# Designing a minibinder for a plant UDP-3-O-acyl-N-acetylglucosamine deacetylase

The target is UDP-3-O-acyl-N-acetylglucosamine deacetylase from land plants (Embryophyta).

Target sequence: MSTSVPWLPSTMASCGHLSLMRAARIGLPFQLLSSELLPCEVRNTRGKFCRRSSAPFTAHTQVAEELTSDVRRVETEKPQLTVAKSLVKSGVGLHSGVWAEVKILPAAAGEGRYFVVRDTHGDERSDRIPAALSYVRDTTLSTWLGGPTKKGVGTVEHLLSALEGLGVDNCRIELTGGNEVPLLDGSALQWVEAIEDAGLSIALDKQGTSQSRKVLVINEPITVCHGDSFVAAFPAASSRLTYGIDFPQVPAIGRQWFTWSADDIGAYKSEVAPARTFGIFEQIKQLQAVGLIKGGTLENALVCSMETGWVNPPLRFSDEPCRHKLLDLLGDLALCAYNGHPGLPVAHIVAYKASHALHIKFGEALQQRGT

Starting binder sequence: MIQVIDKTIKLKDSDGNLYTAELRLFEDDEGELKYFLTLKDEDGNIVDDGMLRFIDEDTVEVDGVNGIIKYELLD

All structures here are computed, so every effect on binding is a prediction rather than a measurement.

## 1. Arg24Leu/Glu27Phe/Phe54Leu

Binder Arg24, on strand 3, rests on target Phe234, while Glu27 grazes target Thr11 and Cys225. Binder Phe54, on strand 5, lies against target Arg22 and Ile26.

The variant is predicted to perform worse than the incumbent (the best design so far, here the starting one). It has no reliable pose, and no single replacement can be blamed.

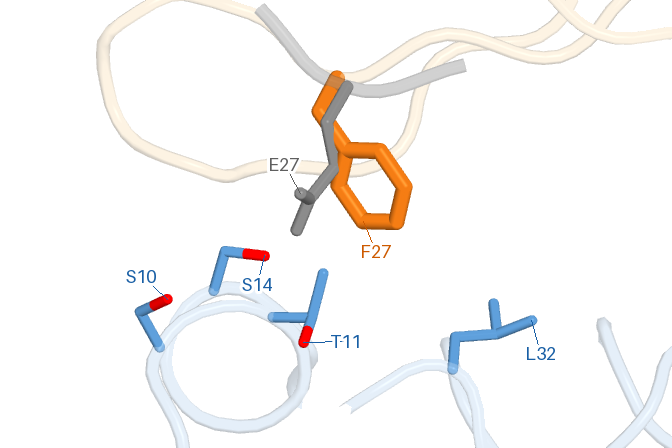
Glu27Phe laid onto the earlier pose near target Thr11 and Leu32, with the old side chain gray, the new one orange and target residues blue. Only one of the repeated predictions is pictured each time, with dashes for its possible hydrogen bonds; only those that persist from model to model count as bonds in the text.

## 2. Phe36His

Binder Phe36, on strand 4, nestles among target Thr242, Trp257, His348 and Val350.

The computed outcome is strongly negative for binding, and the variant is dropped. No dependable pose emerges. Histidine is smaller and more polar, so this patch probably needs a fully nonpolar ring.

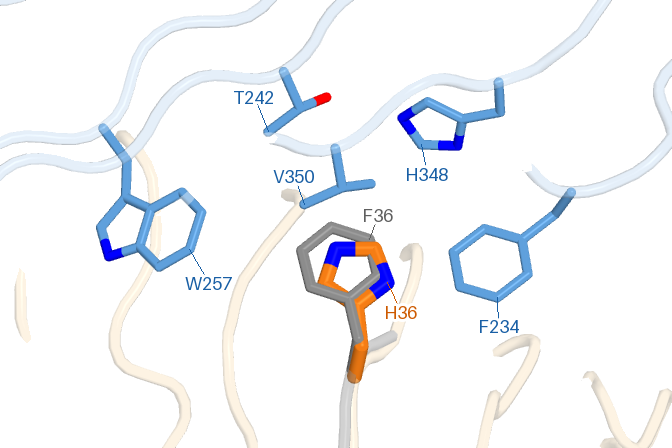
Phe36His laid onto the earlier pose among target Thr242, Trp257, His348 and Val350.

## 3. Lys34Gln/Phe36Tyr

Binder Lys34 brushes target Asp228 and Phe230, and its strand neighbor Phe36 occupies the patch by target Trp257.

In silico, affinity falls far below the incumbent's, and both replacements are discarded. The pose is again uncertain. Tyrosine's hydroxyl may be hard to bury here, although the lost lysine could also matter.

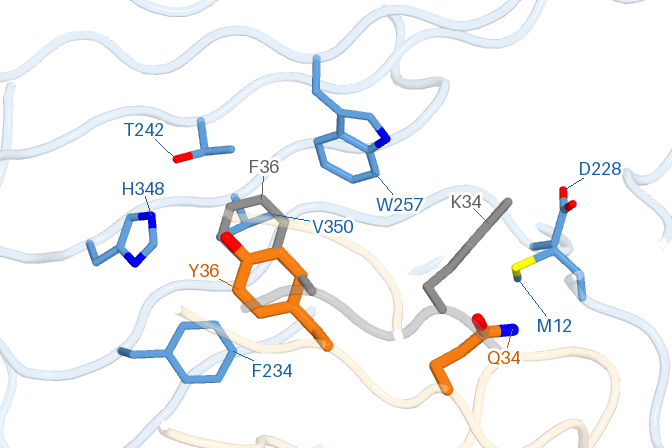
Lys34Gln/Phe36Tyr with target Asp228, Trp257, His348 and Val350.

## 4. Phe54Leu

This replacement now comes alone, removing the binder ring that lies against target Arg22 and Ile26.

The variant is predicted to outperform the incumbent and takes its place. Leu54 makes no lasting target contact. The binder shifts, bringing its Tyr35 onto target Leu28 while its Leu73 loses a backbone hydrogen bond and packing with target Arg25. The smaller side chain may allow a better overall fit.

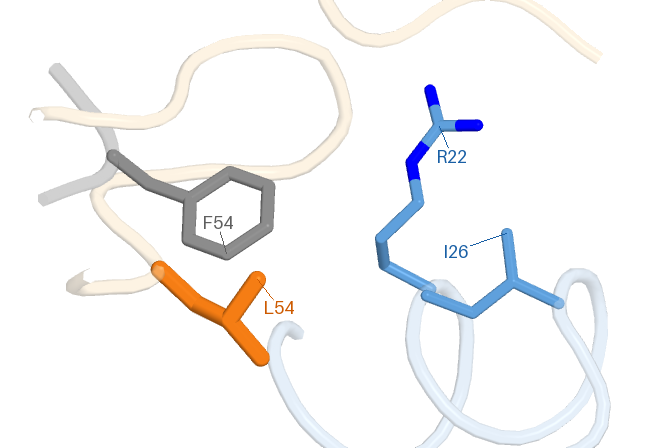
Phe54Leu beside target Arg22 and Ile26.

## 5. Glu27Phe/Leu33Glu/Asn66Lys

Binder Glu27 skims target Cys225, and Leu33, on strand 4, skims target Gln31. Binder Asn66 sits in a loop without persistent target contact.

The computed outcome is positive for binding, and all three replacements are kept. Glu33 packs against target Ser19 and hydrogen-bonds to it, whereas Phe27 and Lys66 add little direct contact. As the pose moves, binder Ile5 meets target Leu28 and binder Leu73 regains target Arg25. These contacts may help, but the credit cannot be divided.

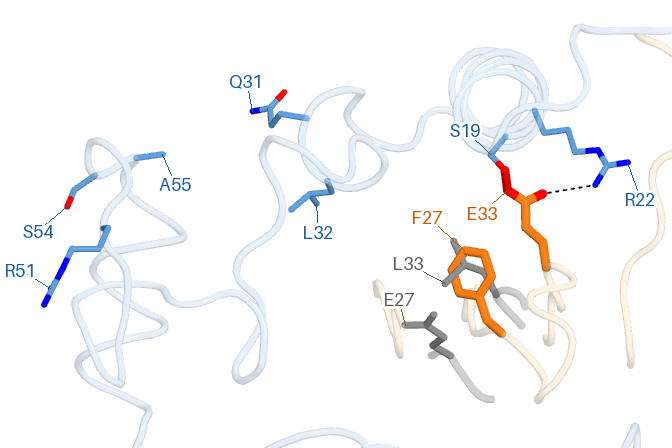
Leu33Glu and Glu27Phe with target Ser19, Arg22, Gln31 and Leu32.

## 6. Val4Lys/Glu33Asn/Tyr35Gln

Binder Val4, on strand 1, touches target Pro221 and Phe234. Binder Glu33 hydrogen-bonds to target Ser19, and binder Tyr35 now leans on target Ile26.

Modeled affinity declines, so the incumbent stays. Lys4 keeps valine's partners, but Asn33 only grazes target Leu28 and Gln35 loses steady contact. Either lost interaction could be responsible, as could placing a charge on a nonpolar surface.

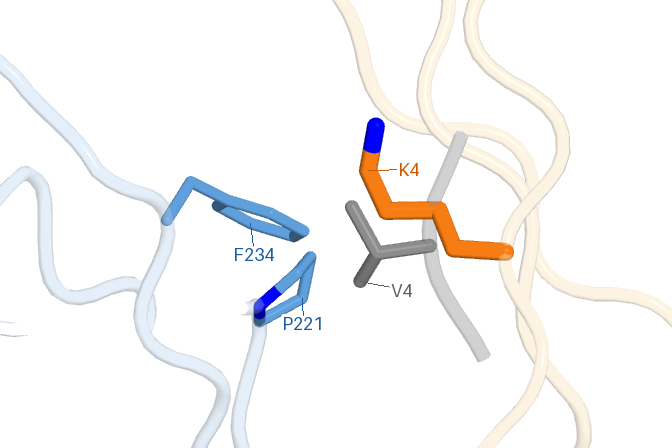
Val4Lys beside target Pro221 and Phe234.

## 7. Thr8Leu/Asp58Tyr

Binder Thr8, on strand 2, has no regular target partner. Binder Asp58, in a loop, forms a salt bridge with target Arg25.

The variant is predicted to perform on par with the incumbent and is not adopted. Leu8 remains unengaged, Tyr58 packs against Arg25, and binder Glu33 loses its hydrogen bond to target Ser19. Ring packing may compensate for the salt bridge, and neither polar link appears indispensable.

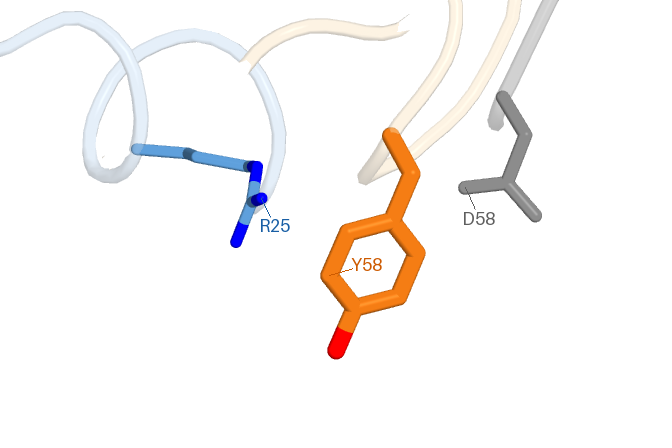
Asp58Tyr beside target Arg25.

## 8. Arg24Leu/Leu37Ile

Binder Arg24 lies on target Phe234, while binder Leu37, on strand 4, makes no sustained target contact.

The computed outcome favors binding, making this the incumbent. Leu24 settles on target Phe230, and Ile37 stays out of contact. In the shifted pose, binder Ile2 reaches target Cys225 and Phe230, and binder Phe26 meets target Tyr352. Leucine plausibly suits this aromatic surface better than charged arginine, though the replacements are not tested separately.

All of the first variant's replacements are now in place, so a rejected combination need not rule out its parts.

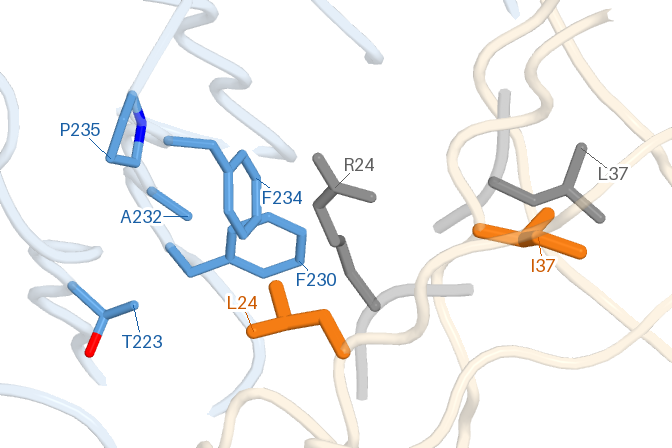
Arg24Leu/Leu37Ile with target Phe230, Ala232 and Phe234.

## 9. Phe27Met/Phe36Tyr

Binder Phe27 lightly touches target Gly227 and Asp228. Binder Phe36 now sits against target Phe230, Trp257 and Val350.

In silico, affinity drops sharply, and the incumbent stands. Both new residues keep the old partners despite a shifted pose, so contacts alone do not explain the loss. Met27 may contribute, but every variant with a more polar ring at position 36 has fared badly, making the hydroxyl the likelier cause.

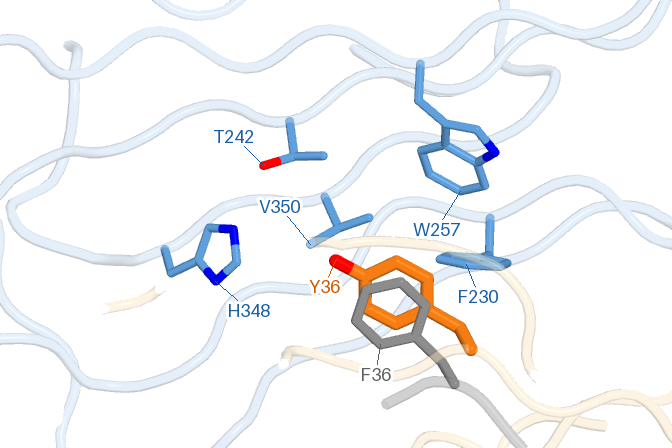
Phe36Tyr among target Phe230, Thr242, Trp257, His348 and Val350.

## 10. Met51Ala

Binder Met51, on strand 5, packs against target Trp257 and Tyr352.

The variant is predicted to perform far worse than the incumbent and is set aside. It yields no trustworthy pose. Methionine's long, flexible side chain fits well against aromatic rings, and alanine probably leaves a gap.

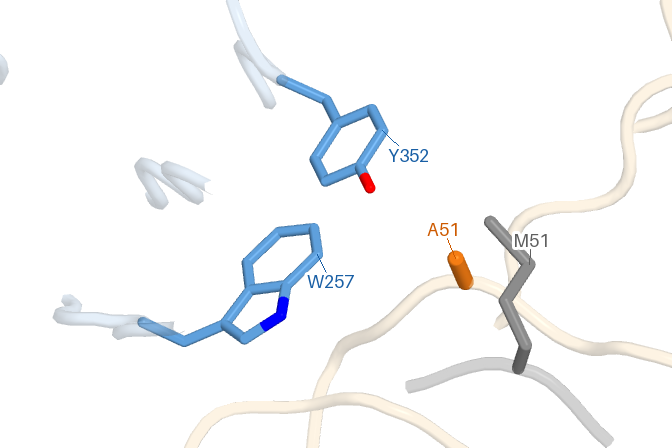
Met51Ala beside target Trp257 and Tyr352.

## 11. Asp28Ile

Binder Asp28, on strand 3, makes glancing contact with target Asp228.

The computed outcome is strongly positive for binding, and the variant becomes the incumbent. Ile28 is just as marginal a contact, but the binder repositions. Its Leu25 gains target Phe230 and Ala232, its Leu24 moves to target Phe234, and its Phe26 leaves target Phe230. Removing repulsion between the aspartates may permit this, and β-branched isoleucine may also steady the strand.

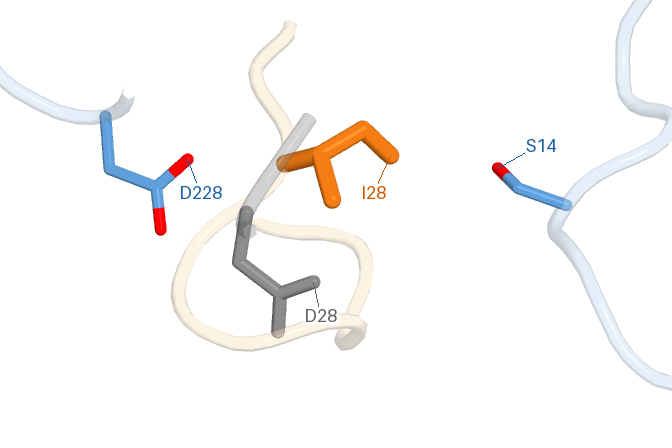
Asp28Ile near target Ser14 and Asp228.

## 12. Leu23Met

Binder Leu23, on strand 3, has no stable contact with the target.

Modeled affinity is about level with the incumbent's, so leucine stays. Met23 reaches target Leu28, but this extra nonpolar contact seems to add little.

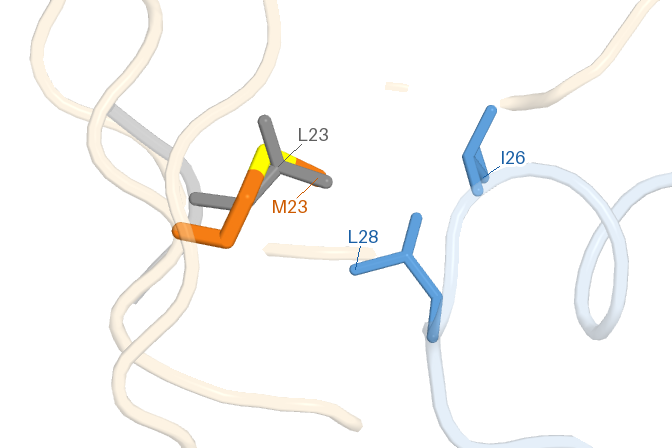
Leu23Met near target Ile26 and Leu28.

## 13. Asp75Ile

Asp75, the binder's last residue, has no steady target partner in the current pose.

The variant is predicted to match the incumbent and is not kept. Ile75 brushes target Arg25, while binder Leu54 and Leu73 gain packing on target Ile26 and Arg25, respectively. The chain end may be too mobile to matter much.

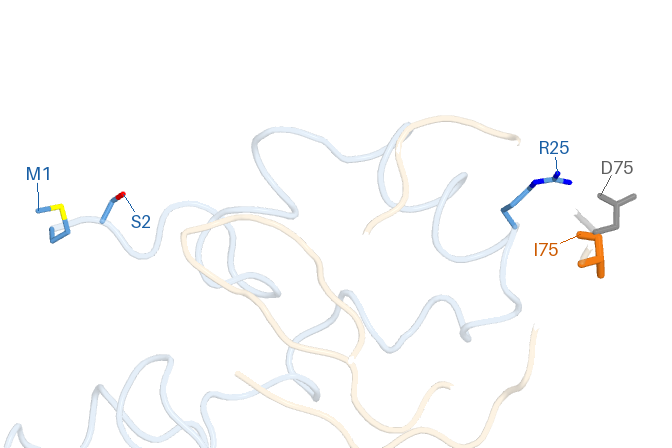
Asp75Ile near target Met1, Ser2 and Arg25.

## 14. Leu74Ile

Binder Leu74, in the same tail, also lacks a lasting target contact.

The computed outcome is flat for binding, and the incumbent remains. Ile74 is equally unengaged, so changing the branching probably alters little.

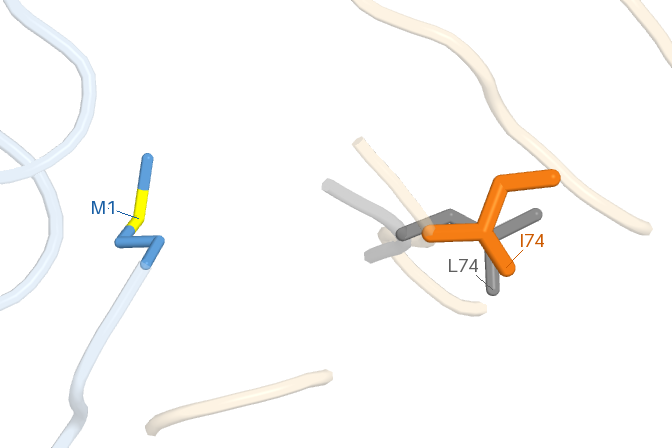
Leu74Ile near target Met1.

## 15. Lys7His

Binder Lys7, on strand 2, rests against target Leu28.

In silico, affinity is essentially unchanged, so lysine stays. His7 keeps Leu28, packs against target Gly27 and hydrogen-bonds to its backbone, while binder Glu33 gains a salt bridge with target Arg22. These polar bonds may only repay the cost of displacing water.

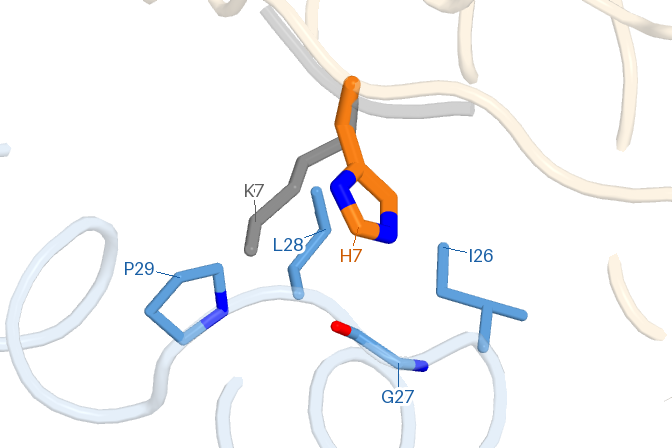
Lys7His beside target Ile26, Gly27, Leu28 and Pro29.

## The resulting design

The best design is variant 11, carrying Arg24Leu/Glu27Phe/Asp28Ile/Leu33Glu/Leu37Ile/Phe54Leu/Asn66Lys. It is predicted to bind far better than the starting design, with a confidently modeled interface.

Final binder sequence: MIQVIDKTIKLKDSDGNLYTAELLLFFIDEGEEKYFITLKDEDGNIVDDGMLRLIDEDTVEVDGVKGIIKYELLD

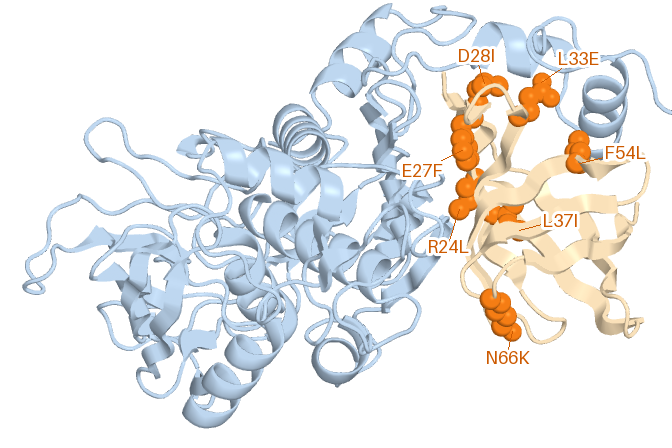
The final complex, with the target pale blue, the binder pale orange and side chains that differ from the start as orange spheres.

## What this target wants

The predictions favor nonpolar side chains on the target's strands. Binder Phe36 sits among target Thr242, Trp257, His348 and Val350, and binder position 51 wants a long side chain like methionine against target Trp257 and Tyr352. On binder strand 3, Leu24, Leu25 and Phe27 together cover target Phe230, Ala232 and Phe234. Isoleucine is preferred to aspartate at binder position 28, and leucine to phenylalanine at 54.

Salt bridges join binder Asp49 to target Arg240, binder Asp63 to target Arg255, and binder Asp29 to target Arg255 and Lys353, although no variant tests them. Binder position 58 appears to accept aspartate or tyrosine beside target Arg25.

The models argue against a more polar ring at binder position 36, alanine at 51 and, by inference, a negative charge at 28 near target Asp228. They show little benefit from the replacements tried at 7, 23, 74 and 75, even when these add contacts.